The target was a 4'-phosphopantetheinyl transferase domain-containing protein from Cyanobacteriota.

Target sequence: MTDKSWKFYNPTSDRTLTLVEVDSLPAIDEERYFTLAERNSFERGERRLQHLGGRLAAKQSILSYMPELSHQDVEIRRLPCGAPAVAFSPRGQITAADVGFGEWLLSISHTSRYAAAWAIGKHN

Starting binder, a nanobody (VHH) numbered sequentially along its chain: QVQLQESGGGLVQAGGSLRLSCAASGRNIRLLAVAWFRQTPGKEREFVAAIAWRDGRTLYADSVKGRLTISRGNAKNTVSLQMNVLKPDDTAVYYCAALLIPGDDIYQYWGQGTQVTVSS

Folding the sequences together gives this model.
Amino acid sequence: MTDKSWKFYNPTSDRTLTLVEVDSLPAIDEERYFTLAERNSFERGERRLQHLGGRLAAKQSILSYMPELSHQDVEIRRLPCGAPAVAFSPRGQITAADVGFGEWLLSISHTSRYAAAWAIGKHN
Amino acid sequence: QVQLQESGGGLVQAGGSLRLSCAASGRNIRLLAVAWFRQTPGKEREFVAAIAWRDGRTLYADSVKGRLTISRGNAKNTVSLQMNVLKPDDTAVYYCAALLIPGDDIYQYWGQGTQVTVSS
């Protein structure tokens, strides 16, 4: 078990909202917490930590409902329209179906201190 | 201070329509997403519909799909829930919940609820 190098918090008991402290991210083990596709999408710019924090926040909310999965099982993608979307690994697809989740709606944003995601799953 | 206020509830006959509204008020706020939930006595609150503000994407519970439409309202920081072909099973208190940025923080807020009663 490795130490967490980053901090998050769920302000509501249903855990649909996750806030990630942006200042806790510089030491994050990106290979552990992001898929290869996600890491390739983080390319450049001053907003890199905000972008990876937003994806991490979304993954935390989703994983709170499927704790047997890992961060590698949940991939946050960007649709052509710019909206965030969830893709699951094959293991994640099976788990999501078993607990009854179908489609997800994500809203990702940030402030100076936090990257935030609200993840709402539709039950089938 | 930040407040969410639902409006538009009331009594309607089956097959009728209502439009609910959820308005966020407060200084220096930015609306990020809104969801509607409903609750009948003795039951858990259930998800109805949600909209992500920036991209306009929506999500609906299967029980309301095709009958209810969530959209941005005409007024600033307002969301509308158009409810058509209402059934007695739609009778509930409807709550809006919103994700907002007031100043430099992010919070989830809940309204007080508005009663929708559908008579047969």

All structures and outcomes here were computed predictions, and none was tested by experiment.

The first step put R57L into the binder's CDR2, and predicted affinity for the target fell. In the starting design, R57 lay against target L79 and A83, hydrogen-bonded to the backbone of target P84 and formed a salt bridge with target E103. The variant could not be placed reliably on the target. Leucine has neither the charge nor the hydrogen-bonding groups of arginine, which probably contributed to the loss. The starting design remained the running best.

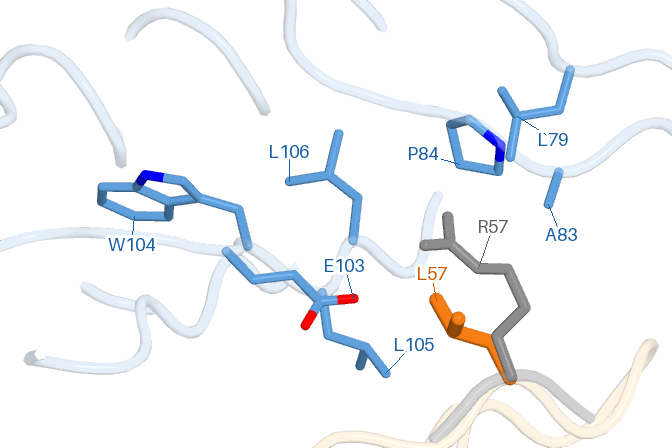
R57L overlaid on the earlier pose, with the old side chain in gray, the new one in orange and target residues, including L79, A83, P84 and E103, in blue. The close-ups each come from a single predicted structure, whose polar contacts are dashed; the text follows the consensus of the predictions, so the two can differ.

Following A52K, also in CDR2, predicted binding was greatly reduced. The small methyl group of A52 had rested on target L105, and with lysine there no dependable binding pose emerged. A long, charged side chain was presumably hard to accommodate against this hydrophobic part of a target strand. The substitution was dropped.

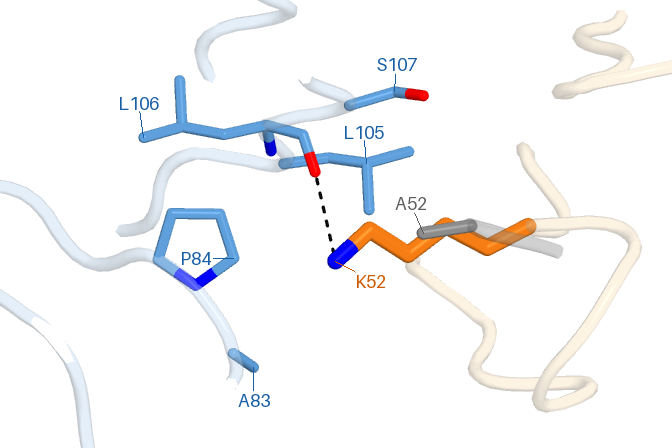
A52K beside target A83, P84, L105, L106 and S107.

The next step, R54S + I106L, amounted to a loss for predicted binding. R54 in CDR2 had only grazed target I108, whereas I106 in CDR3 had nestled against target L19, T111 and A116. The variant's placement was uncertain. Leucine is as hydrophobic as isoleucine but branches differently, so it may have fitted less well, though its effect could not be separated from that of R54S. Neither substitution was kept.

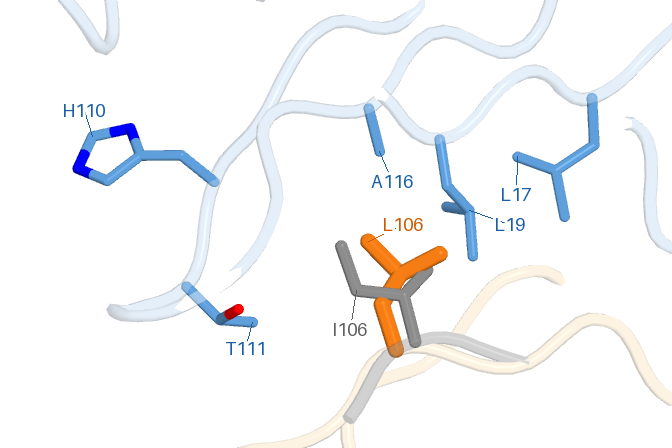
I106L with target L17, L19, H110, T111 and A116.

For A52V + W53P, the modelled consequence was much worse binding. Binder A52 had touched target L105, while its neighbour W53 had made no consistent contact with the target. The pair gave no trustworthy pose. Proline restricts the backbone and removes an amide hydrogen, so it could have reshaped CDR2 even from outside the interface, but this step alone could not assign the loss to either substitution. The running best was unchanged.

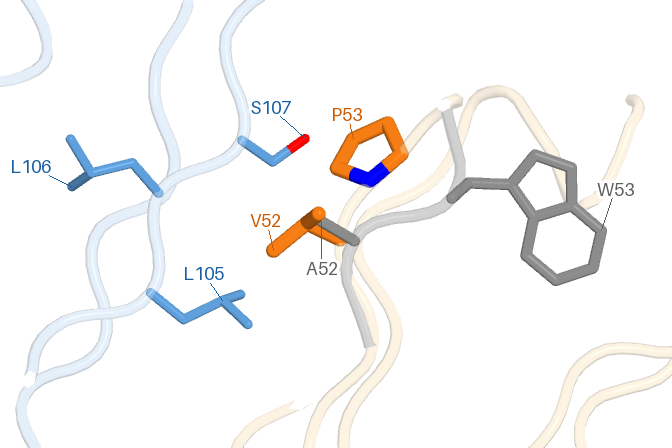
A52V + W53P superimposed on the earlier pose, near target L105, L106 and S107.

When V34F was put into CDR1, expected affinity dropped. V34 had only brushed target W118, and the variant had no well-defined position on the target. That marginal contact did little to explain the result. The larger ring may have disturbed the nanobody's own packing and shifted binder A33 and A35, both of which lay against target W118. Valine was retained.

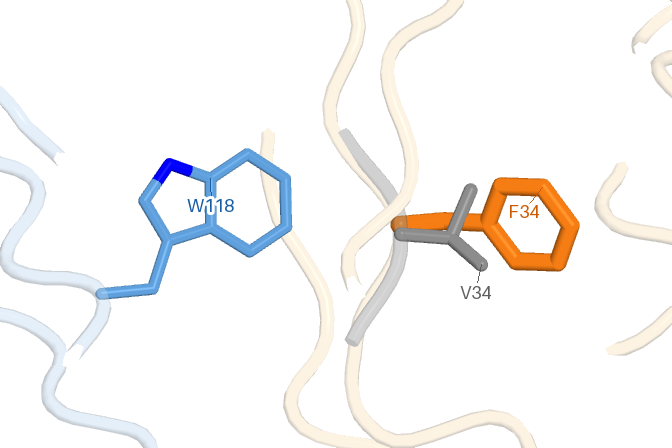
V34F next to target W118.

After T58W + D104T, computed binding to the target was reduced. T58 in CDR2 had made only glancing contact with target L105. D104 in CDR3 had been more involved, hydrogen-bonding through its own backbone to target T111 and also bonding to both the backbone and side chain of target S112. No reliable contacts could be read for the variant. The shorter, neutral threonine might have weakened that network, or the tryptophan might have crowded CDR2. Both were discarded.

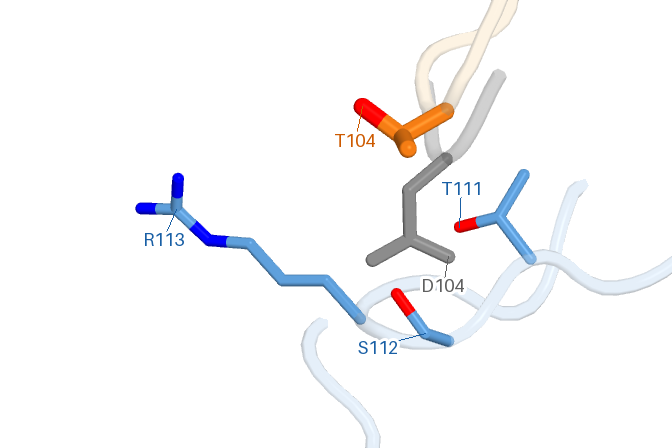
D104T with target T111, S112 and R113.

The CDR3 pair L99Q + D104E came out as a large loss for predicted binding. L99 had been seated against target L17 and W118, and D104 had hydrogen-bonded to the target loop at T111 and S112. How the variant would sit was left unresolved. Glutamine brought a polar amide to a hydrophobic contact, while glutamate kept the charge of aspartate. Chemistry therefore made L99Q the likelier cause, although the step did not isolate it. The starting design stayed in place.

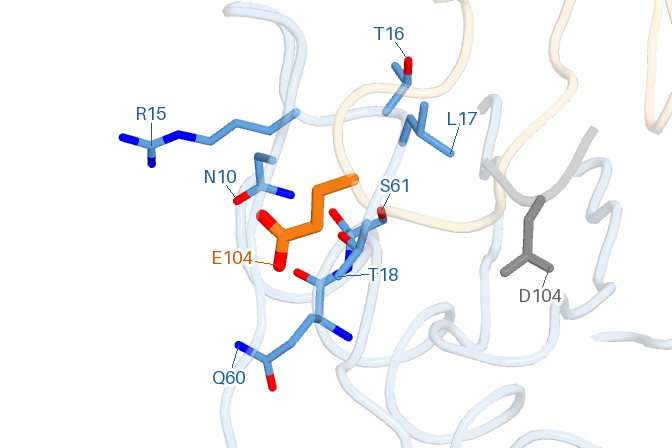
D104E in the variant laid over the earlier pose, with target residues including N10, R15, T16, L17 and T18.

With L99A alone, binding worsened sharply in the prediction. No convincing pose remained to compare with the leucine's packing against target L17 and W118. Alanine is nonpolar but much shorter, so binder position 99 appeared to need enough hydrophobic bulk to reach those residues. That reading also fitted the loss with the pair containing L99Q. Leucine was kept.

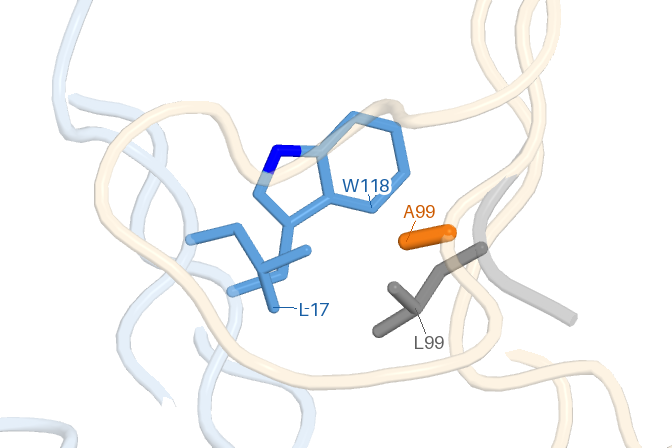
L99A overlaid on the earlier pose, beside target L17 and W118.

Putting L59W into CDR2 made predicted affinity fall steeply. L59 had sat among target E103, L105, I120 and K122, on the surface formed by the target's strands. The tryptophan variant could not be positioned with any certainty. Since both side chains are hydrophobic, size and shape were the more plausible problem: a broad, rigid indole may not have fitted where leucine did. The substitution was not carried forward.

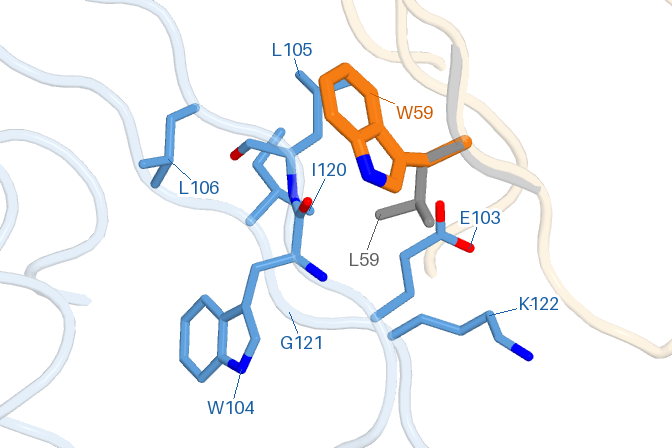
L59W superimposed on the earlier pose, among target residues including E103, L105, I120 and K122.

Following D104E + Q108Y in CDR3, predicted binding was enhanced. E104 preserved the aspartate's hydrogen bonds to target T111 and S112, despite its extra methylene. Q108 had touched and hydrogen-bonded to target T12; Y108 gave up that bond but lay against both T12 and target W118. The added aromatic packing was a plausible source of the gain, although the credit could not be divided between the substitutions. The pair was carried forward as the new running best.

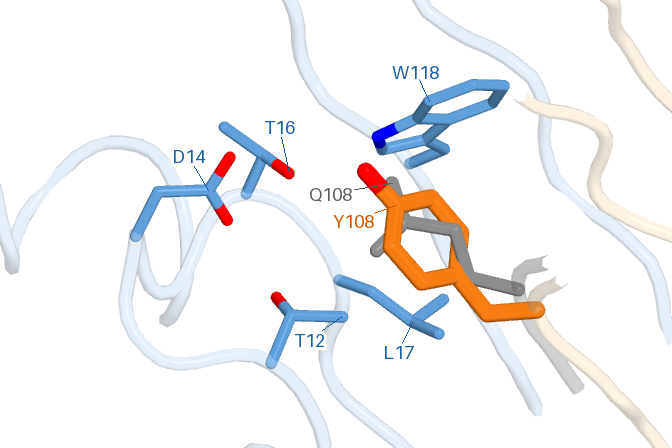
Q108Y with target T12, D14, T16, L17 and W118.

On that background, A50I + E104L was a heavy loss for modelled binding. A50 in CDR2 had been just within reach of target L105 and I120, and E104 had hydrogen-bonded to target T111 and S112. The variant yielded no credible arrangement of the complex. Isoleucine may have been too bulky at position 50, and leucine at 104 could offer no side-chain hydrogen bonds. Either or both could have mattered, and neither was retained.

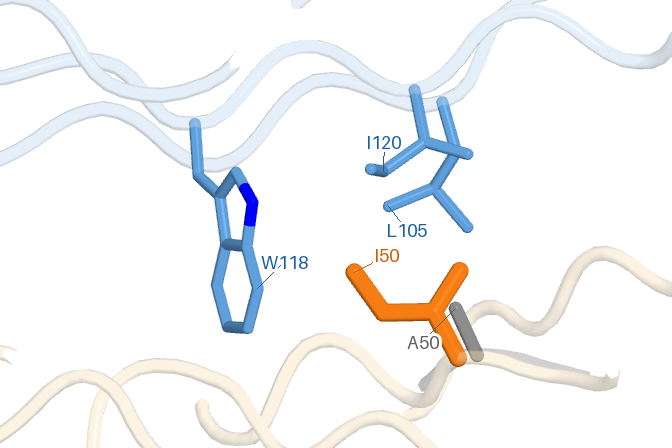
A50I facing target L105, W118 and I120.

In the case of A33F in CDR1, predicted binding became far worse. A33 had rested on target W118, and F33 kept that contact while also reaching target L105, S107 and I120. The wider contact did not itself explain the decline. One possibility was that the ring acted as a wedge where alanine had let the two surfaces approach closely. The running best still carried only D104E + Q108Y.

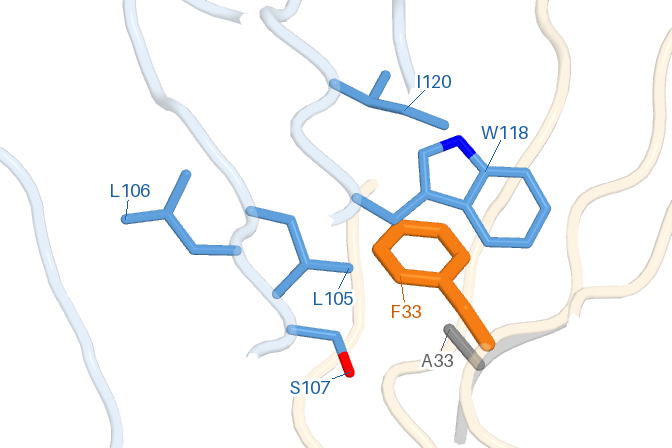
A33F among target L105, L106, S107, W118 and I120.

When A52V went into the binder by itself, predicted affinity rose. Valine kept the alanine's contact with target L105 and extended to target S107. Nearby, binder R57 gained packing against target L105 and a hydrogen bond to the backbone of target L106. In exchange, binder L32 lost its backbone hydrogen bond to target S107 and its contact with S109, and binder A35 came away from target W118.

A modest increase in nonpolar volume seemed to suit a site where lysine had fared badly. The result also pointed to W53P as the trouble in the earlier A52V + W53P step, with the caveat that CDR3 had changed in between. A52V joined the running best.

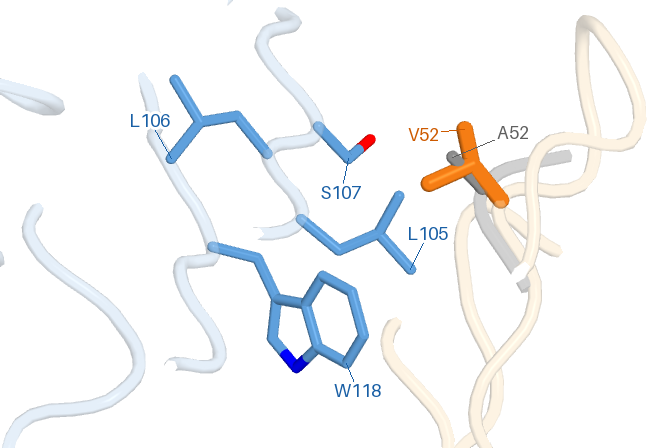
A52V beside target L105, L106, S107 and W118.

Following Y108R, computed binding was strengthened. In the running best, Y108 had lain against target T12, T16 and W118. Arginine maintained the packing with T12 and W118, hydrogen-bonded to T16 and formed a salt bridge with target D14. It probably suited this spot because its long stem could pack while its charged tip met the polar, acidic target loop.

Elsewhere, binder L32, A35 and D55 gained contact with target S109, W118 and A83, respectively. Binder R57 lost its recent contacts with target L105 and L106, and binder L59 parted from target I120. R108 was carried forward with V52 and E104.

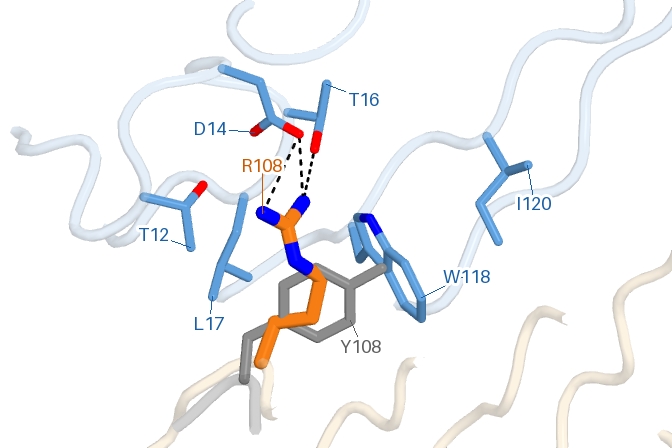
Y108R with target residues including T12, D14, T16 and W118.

The combination A33F + Y107G registered as a major loss for predicted binding. Where A33 had touched only target W118, F33 also met target L105, L106, S107 and I120. Y107 in CDR3 had leaned on target P11 and T12, whereas glycine merely skimmed target L17. Among the surrounding shifts, binder V52 lost target S107 and binder A35 lost target W118, while binder R108 gained a hydrogen bond to target T12. Crowding at position 33, lost tyrosine packing and a more flexible CDR3 were all possible causes. Neither substitution was kept.

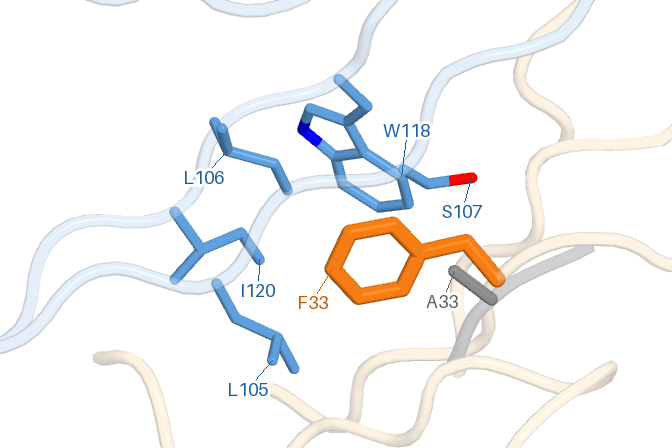
A33F, from the paired substitution, with target L105, L106, S107, W118 and I120.

For A33F alone on the same running best, the prediction was much weaker binding. The ring again reached beyond target W118 to L105, S107 and I120. Binder R57 and A97 picked up contacts, but binder V52, D55 and Y107 lost theirs with target S107, A83 and P11, respectively. A33F was thus sufficient for a large predicted loss, perhaps by changing how the loops were seated, and the separate effect of Y107G remained unknown. Alanine stayed at position 33.

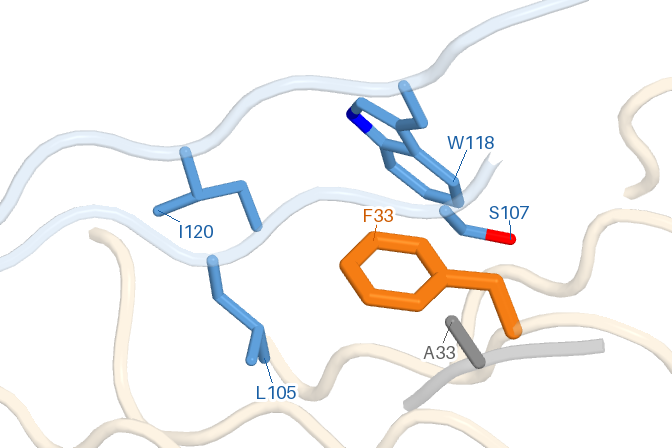
A33F next to target L105, S107, W118 and I120.

When L100M was introduced into CDR3, expected affinity fell a long way. Neither leucine nor methionine made a sustained contact with the target. Binder A97 gained contact with target W118, while binder D55 and Y107 lost target A83 and P11. These small shifts did not account for so large a decline, although an indirect effect on the shape of CDR3 was possible. The substitution was dropped.

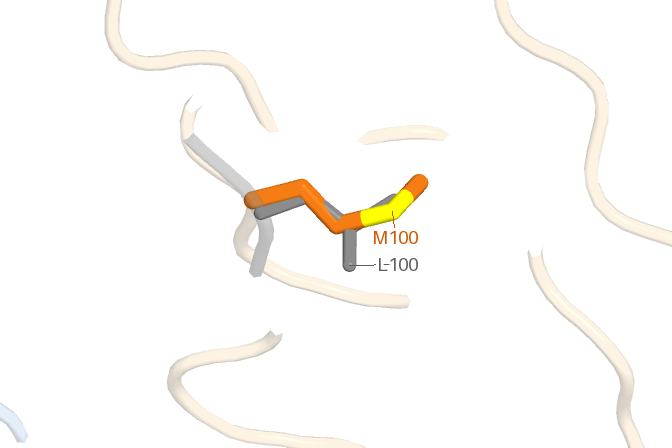
L100M, with no target residue near enough to be drawn.

The best design overall carried A52V + D104E + Q108R relative to the start, with position 108 having passed through tyrosine. Its predicted binding was far better than that of the starting nanobody, and its interface was modelled with confidence.

Final sequence: QVQLQESGGGLVQAGGSLRLSCAASGRNIRLLAVAWFRQTPGKEREFVAAIVWRDGRTLYADSVKGRLTISRGNAKNTVSLQMNVLKPDDTAVYYCAALLIPGEDIYRYWGQGTQVTVSS

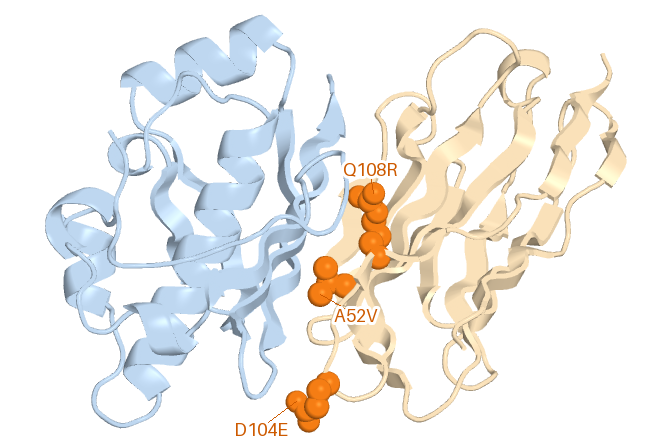
The whole final complex, with the target in pale blue, the binder in pale orange and the side chains changed by A52V + D104E + Q108R as orange spheres.

Taken together, the predictions favored a binder that laid closely fitted nonpolar side chains across the target's strands. Target W118 was met by the small binder residues A33 and A35 and by L99, which also reached target L17. Target L105 was covered by binder V52 and L59, while framework F47 lay against target I120 and K122. The preferred size depended on the position: alanine at 33, valine at 52, and leucine at 59 and 99. Binder I106, against target T111 and A116, and Y107, against target P11 and T12, extended the packing, though each was changed only as part of a pair.

Around that patch, the predictions favored long or charged side chains with matching polar partners. Arginine did best of the residues tried at binder position 108, where it reached target D14 and T16, and it was preferred over leucine at 57, beside target L79 and A83. An acidic residue at binder position 104 maintained hydrogen bonding to target S112, and framework D62 paired with target K122.

The predictions argued against large aromatic rings at binder positions 33, 34 and 59, lysine at 52, alanine at 99 and methionine at 100. Proline at 53, isoleucine at 50, glutamine at 99 and uncharged residues at 104 were also suspect, on the weaker evidence of paired substitutions. Touching more of the target was no assurance of better predicted binding, and a position with no direct contact was not necessarily free to change.